# Mutating a minibinder against a DUF4286 domain-containing protein

Our target was a DUF4286 domain-containing protein from Pseudomonadota.

Target sequence: MAIIYEVNLKVVQTIAQEYLSWLHDHVNEMLKQTGFLQARVYQDISENEQDVQSACHYIVQYTVATRESLQQYFEHVAPLMRQQGIERFGDKFTATRRILQPI

Starting binder sequence: QIFFKILKIINQKIVKILEKLVEKAQKEKDSSKSSKKKQLKLFMSTAAQGRITFYLIKKAKKKGNKESYRFFKRNLRILRRLLEEMNF

The predicted pose of the binder on its target:
């Protein structure tokens, strides 16, 4: 039963173009991981009154074949993937994550 | 037997490691000054323990050790929950 791994990204506007270019390459690498079947990338255009600094909000939804595939990714690959983003962009982005199942 | 005593000691050490990771994860979750580097280090440590625990599950299953299998399965579930909850 396929699931959705959703990543919500808040990115400082001044680096958003570079981040989005990197994100497309990152998504392609994610799709090479076992059980990662497809990805959808969105910009969240909802109003956010609590932002003190202008930010771009992106959402990536990965369709993953099984929860076990996602857990194997977390244990084996995610540390490297998260390290790469932090080394390049530092504190200029944050990520929150949800795991969703179609009903 | 001696094997059972050794496995019991190993399990106790693993419980202490797991308890420390849970405590650190809760502290990072509550901290307003938590840095991305600290969170990444904790995530890497938790992922490494997950890989070790996954290996121990397979070993316990191969040897037919049902008590160790259930113990490590429970531990892996906790570690996987921690990994899912770490946002940074």

Every structure here is a prediction, and every effect on binding was judged from the modelled interface rather than measured.

## 1. F43→G

We began in the binder's second helix, where F43 lay against the target's A78, P79 and R82. The mutation F43→G was predicted to be strongly deleterious, and the candidate could not be placed reliably on the target. Glycine removes the whole side chain and tends to destabilize helices, so both packing and fold may have suffered.

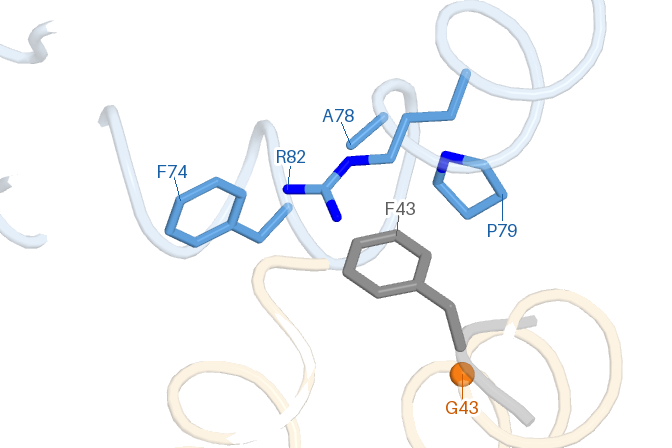
F43→G, overlaid on the parent's pose, with the old side chain gray, the new residue orange and the target's F74, A78, P79 and R82 blue. The close-ups each come from a single predicted structure, whose polar contacts are dashed; a bond that most other predictions lack is treated as absent in the text.

## 2. F54→N

Farther along that helix, F54 rested on the target's Q72. With F54→N, the binder was predicted to bind far more weakly. Its position on the target was too uncertain to read contacts from. A small polar amide may be a poor substitute for the ring, whether in covering the target or in supporting the binder's own fold.

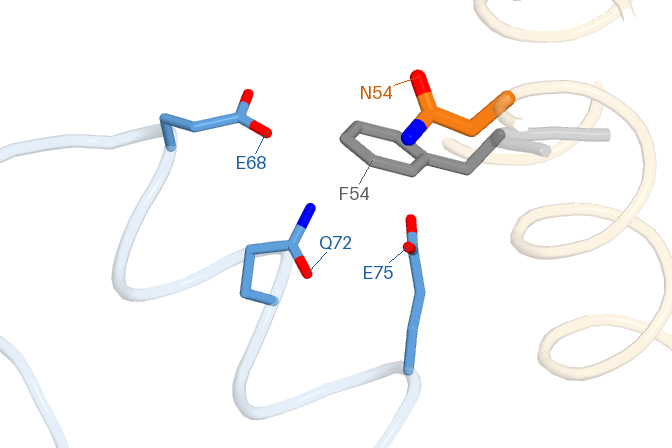
F54→N, overlaid on the parent's pose, near the target's E68, Q72 and E75.

## 3. G50→S

G50, also in the second helix, only grazed the target's E75. The candidate carrying G50→S was predicted to bind more tightly, and it became the parent sequence.

Serine packed against E75. Elsewhere, the binder's K33 gained contacts with the target's I86 and E87, while L40, M44 and F88 lost some of theirs. A small side chain probably filled spare room, and replacing glycine may have steadied the helix.

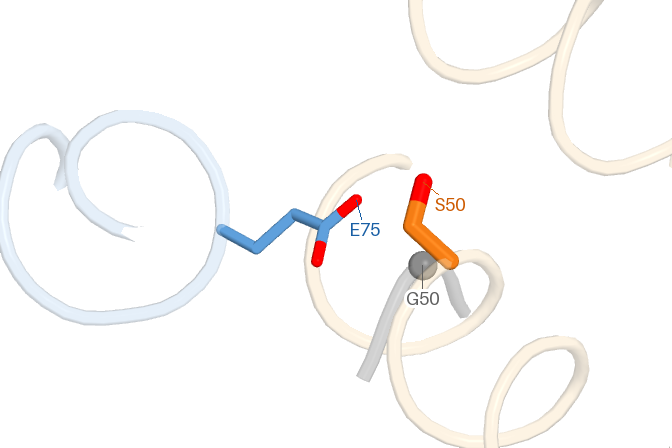
G50→S beside the target's E75.

## 4. L83→H

In the binder's third helix, L83 packed against the target's F74. L83→H was predicted to be deleterious. Histidine still reached F74, but the binder's neighboring E84 no longer did. The more polar ring was presumably a poorer partner than leucine for this hydrophobic spot.

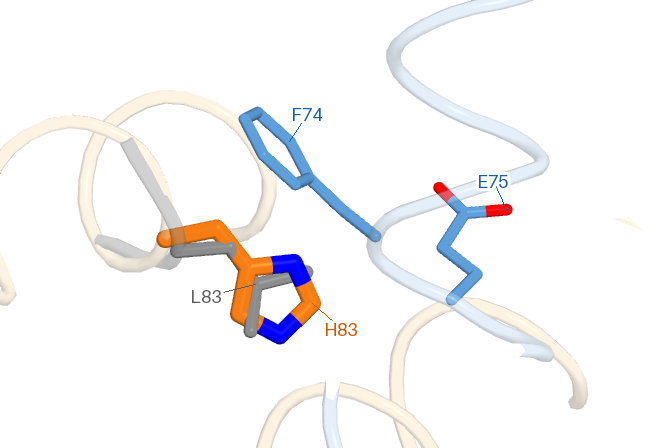
L83→H with the target's F74 and E75.

## 5. K33→L

Back in the second helix, K33 touched the target's I86, E87 and G90 and hydrogen-bonded to the backbone of E87. We saw tighter predicted binding with K33→L, so this mutation joined S50 in the parent sequence.

Leucine settled against the target's G90 and D91. The binder's K36 also packed on D91, and L40 and M44 regained their contacts with the target's R82 and Q83. A fairly large nonpolar side chain seems to have suited this loop, even though the hydrogen bond went, along with a salt bridge from the binder's K37 to E87.

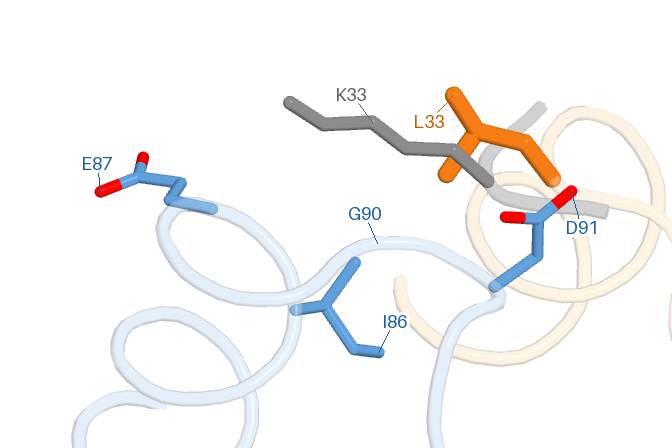
K33→L with the target's I86, E87, G90 and D91.

## 6. R80→F

R80, in the third helix, formed salt bridges with the target's E68 and E75 and packed on Q71. R80→F gave a candidate predicted to bind more weakly.

The ring lay against the target's Q71 and F74, but the salt bridges were gone, as was the hydrogen bond from the binder's E84 to Q71. In this parent, the new packing apparently could not make up for leaving the acidic patch without its positive partner.

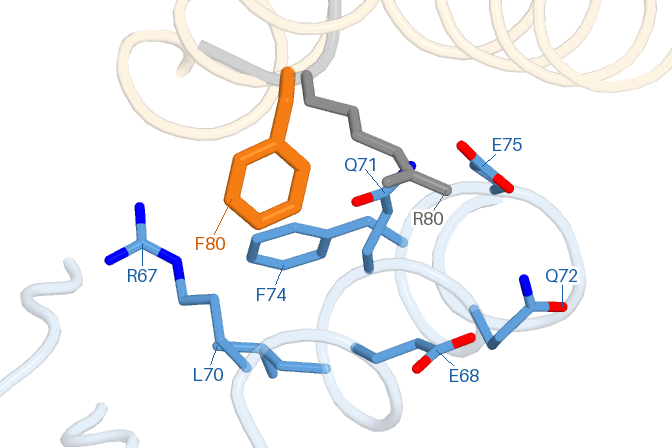
R80→F among the target's E68, Q71, F74 and E75.

## 7. A47→N

The small side chain of A47, in the second helix, sat against the target's E75. For A47→N, the predicted effect was highly deleterious.

Asparagine kept that contact and added a hydrogen bond to the backbone of the target's F74. However, the binder's L40 lost the target's R82, and L33 and K36 lost their packing on D91. The larger residue may have nudged the helix out of place, a reminder that a new hydrogen bond need not pay for itself.

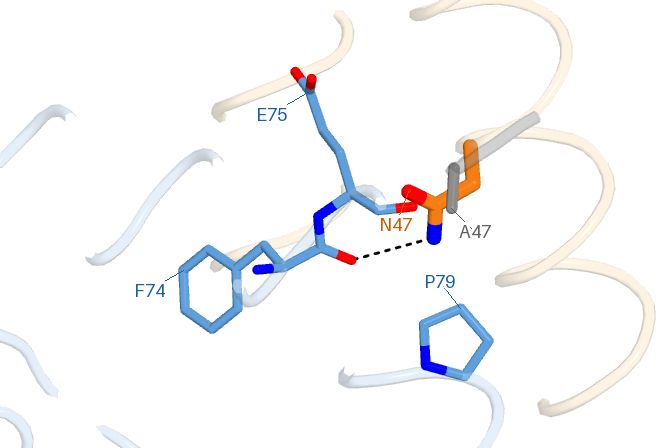
A47→N with the target's F74, E75 and P79.

## 8. F43→V

We returned to F43, whose ring spanned the target's A78, P79 and R82, with F43→V. This candidate was predicted to bind much more weakly. Valine reached only P79, and L33 and K36 again lost their packing on the target's D91. Being hydrophobic was evidently not enough, probably because valine is too short to cover the patch.

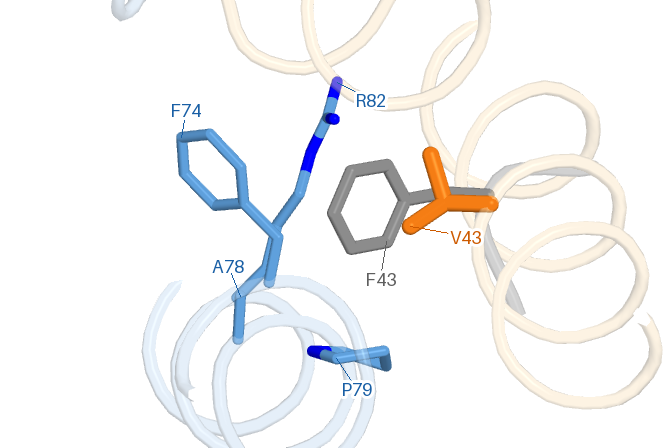
F43→V facing the target's F74, A78, P79 and R82.

## 9. L33→A

Next came L33→A, at the leucine that lay on the target's G90 and D91. It was predicted to be deleterious. Alanine touched G90 alone, K36 stopped packing on D91, and the binder's F88 lost a backbone hydrogen bond with the target's A95. This suggests that leucine's earlier benefit came from its reach, beyond simply removing lysine's charge.

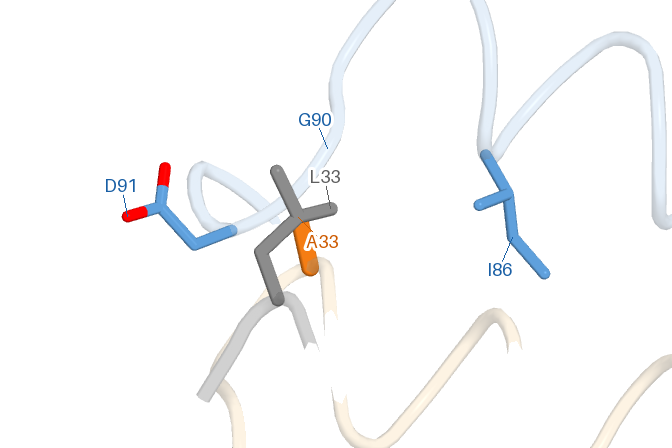
L33→A near the target's I86, G90 and D91.

## 10. L76→E

The binder's L76, in the third helix, made only glancing contact with the target's E75. Weaker binding was predicted for L76→E.

The new glutamate put a negative charge close to E75. Although S50 gained a hydrogen bond to E75, the binder's R80 lost its salt bridge there, and E84 lost its hydrogen bond to the target's Q71. Repulsion between like charges was the likely cause.

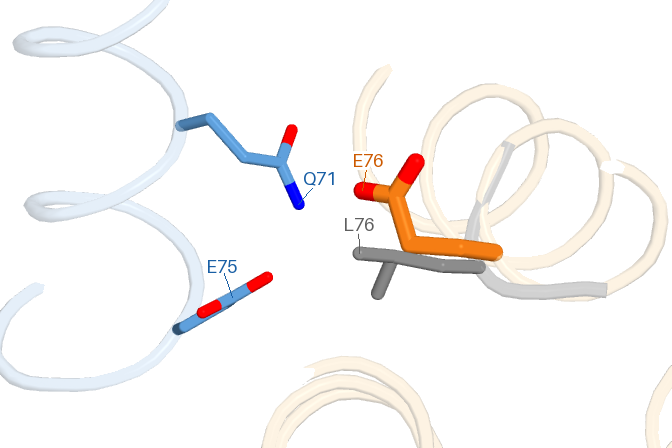
L76→E with the target's Q71 and E75.

## 11. S50→K

The mutation S50→K replaced the serine that packed against the target's E75. The candidate was predicted to bind more weakly than the parent sequence.

Locally, lysine looked attractive, with a salt bridge to E75 and hydrogen bonds to the target's Q71. Yet L33 and K36 lost their packing on the target's D91, and L40 traded the target's R82 for P79. Accommodating so long a side chain may have shifted the helix at the expense of its other end.

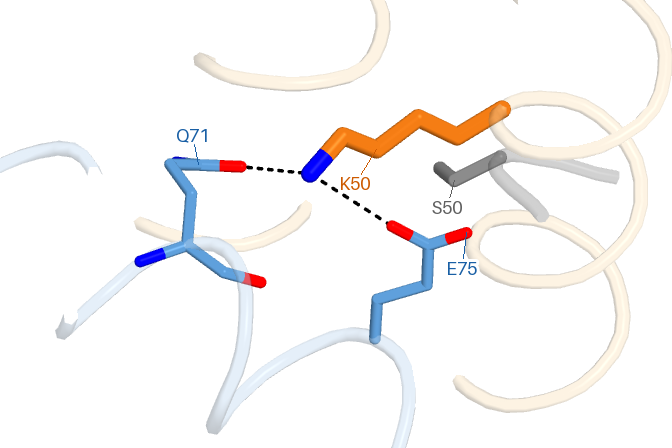
S50→K with the target's Q71 and E75.

## 12. L40→T

L40, in the second helix, nestled against the target's R82, Q83 and I86. L40→T was predicted to be deleterious. Threonine retained only Q83, and the packing of L33 and K36 on the target's D91 disappeared. Shorter, more polar and less comfortable in a helix, it probably could not fill leucine's space.

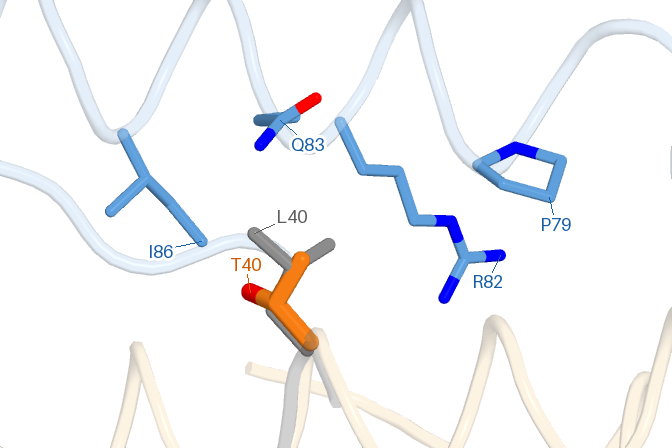
L40→T against the target's P79, R82, Q83 and I86.

## 13. E84→F

In the third helix, E84 made a salt bridge with the target's R67, hydrogen-bonded to Q71 and packed on F74 and I99. E84→F was predicted to be neutral, and we kept the glutamate.

Phenylalanine gave up the polar bonds but spread across the target's F74, R97, R98 and I99. The broader packing seems to have roughly repaid the loss.

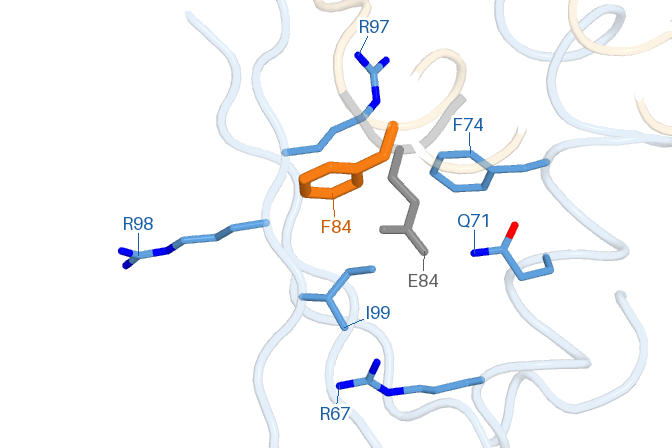
E84→F among the target's R67, Q71, F74, R97, R98 and I99.

## 14. N87→Y

In the binder's tail, N87 touched the target's T96 and hydrogen-bonded to the backbone of R97. With N87→Y, the candidate was predicted to bind more weakly. Tyrosine still touched T96, but the hydrogen bond was lost. Asparagine's short amide was probably better placed to meet the backbone of this target strand.

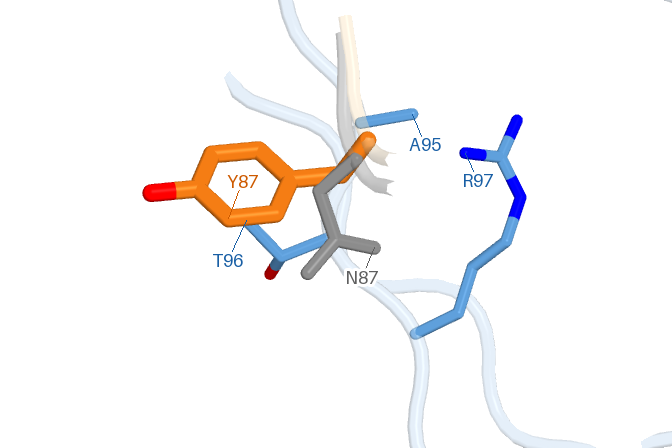
N87→Y alongside the target's A95, T96 and R97.

## 15. L76→R

We revisited the binder's L76, still just brushing the target's E75, with L76→R. This mutation was predicted to be beneficial and entered the parent sequence.

Arginine formed a salt bridge with E75, while the binder's S50 gained a hydrogen bond to that same glutamate and L83 packed against it. Taken with the glutamate candidate, this pointed to charge complementarity as the reason.

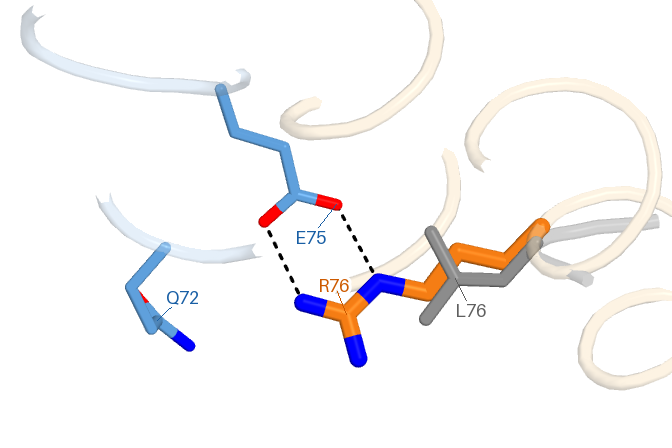
L76→R with the target's Q72 and E75.

## 16. R80→Y

With R76 now nearby, R80 still formed salt bridges with the target's E68 and E75 and also hydrogen-bonded to Q71. R80→Y left predicted binding about the same, so R80 stayed.

Tyrosine packed on the target's Q71 and F74, the binder's E84 lost its contacts with them, and R76 picked up a salt bridge to E68. That backup may explain why tyrosine was tolerated where phenylalanine had not been. Since both the ring and the parent differed, we could not separate their effects.

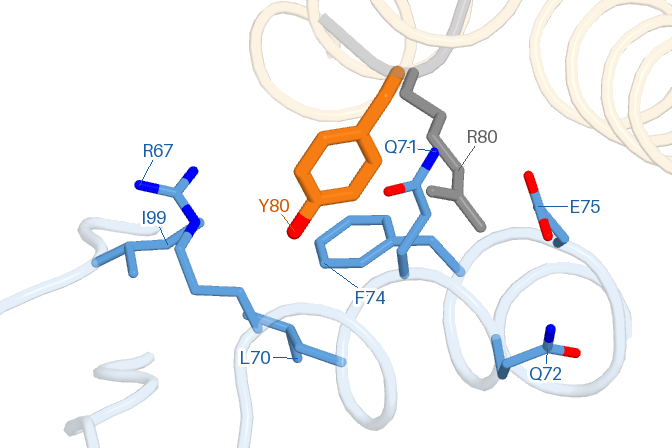
R80→Y among the target's Q71, Q72, F74 and E75.

## 17. M86→F

The binder's M86, in the tail, hydrogen-bonded through its backbone to the target's R82. The prediction for M86→F was neutral, and methionine was retained. Phenylalanine only skimmed the target's R82 and R97, and the hydrogen bond was no longer seen. Neither side chain packed much on the target, which may be why the swap mattered little.

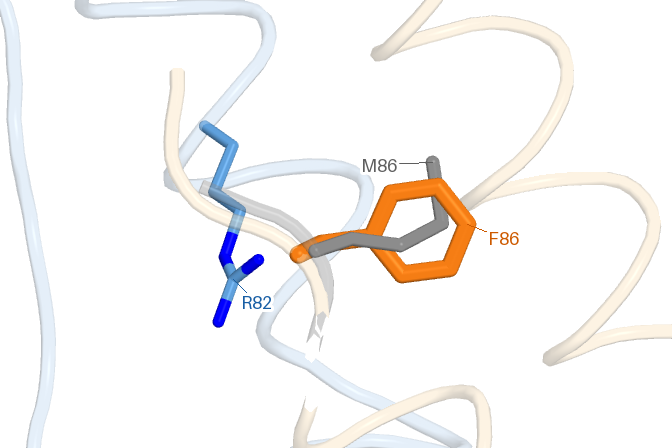
M86→F near the target's R82.

## 18. F43→I

F43 still covered the target's A78, P79 and R82 when we tried F43→I. The candidate was predicted to bind far more weakly.

Isoleucine reached P79 and R82 but missed A78. The binder's L40 slipped from R82 to P79, L33 lost the target's D91, and N87 stopped packing on T96. Like glycine and valine, isoleucine apparently could not stand in for the broad, flat ring.

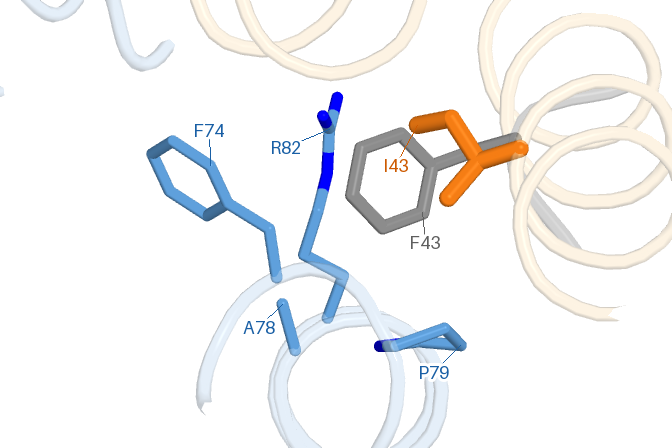
F43→I facing the target's F74, A78, P79 and R82.

## What the predictions favor

The best design carried K33→L/G50→S/L76→R. It had a confidently modelled interface and was predicted to bind far more tightly than the starting binder.

Final binder sequence: QIFFKILKIINQKIVKILEKLVEKAQKEKDSSLSSKKKQLKLFMSTAAQSRITFYLIKKAKKKGNKESYRFFKRNRRILRRLLEEMNF

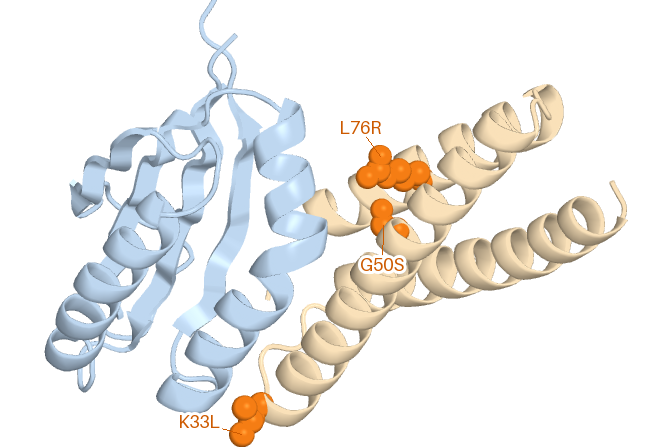
The whole final complex, with the target pale blue, the binder pale orange and the side chains that differ from the start as orange spheres.

Along the target's surface from A78 to D91, the predictions favor substantial hydrophobic side chains on the binder's second helix: phenylalanine at 43 above all, and leucines at 40 and 33. They also favor keeping the binder's F54 against the target's Q72 and its L83 against F74.

Around the target's E75, they favor small residues close in, with alanine at binder position 47 and serine at 50, and positive charge reaching over from the third helix at 76 and 80. Tyrosine was tolerated at 80 with R76 present. The binder's N87 is worth keeping for its hydrogen bond to the target's strand, while positions 84 and 86 accepted phenylalanine without a predicted gain.

The changes to avoid are shrinking the hydrophobic anchors or making them polar, placing negative charge beside the target's E75, and crowding binder positions 47 and 50, even when the larger side chain offers a new hydrogen bond or salt bridge.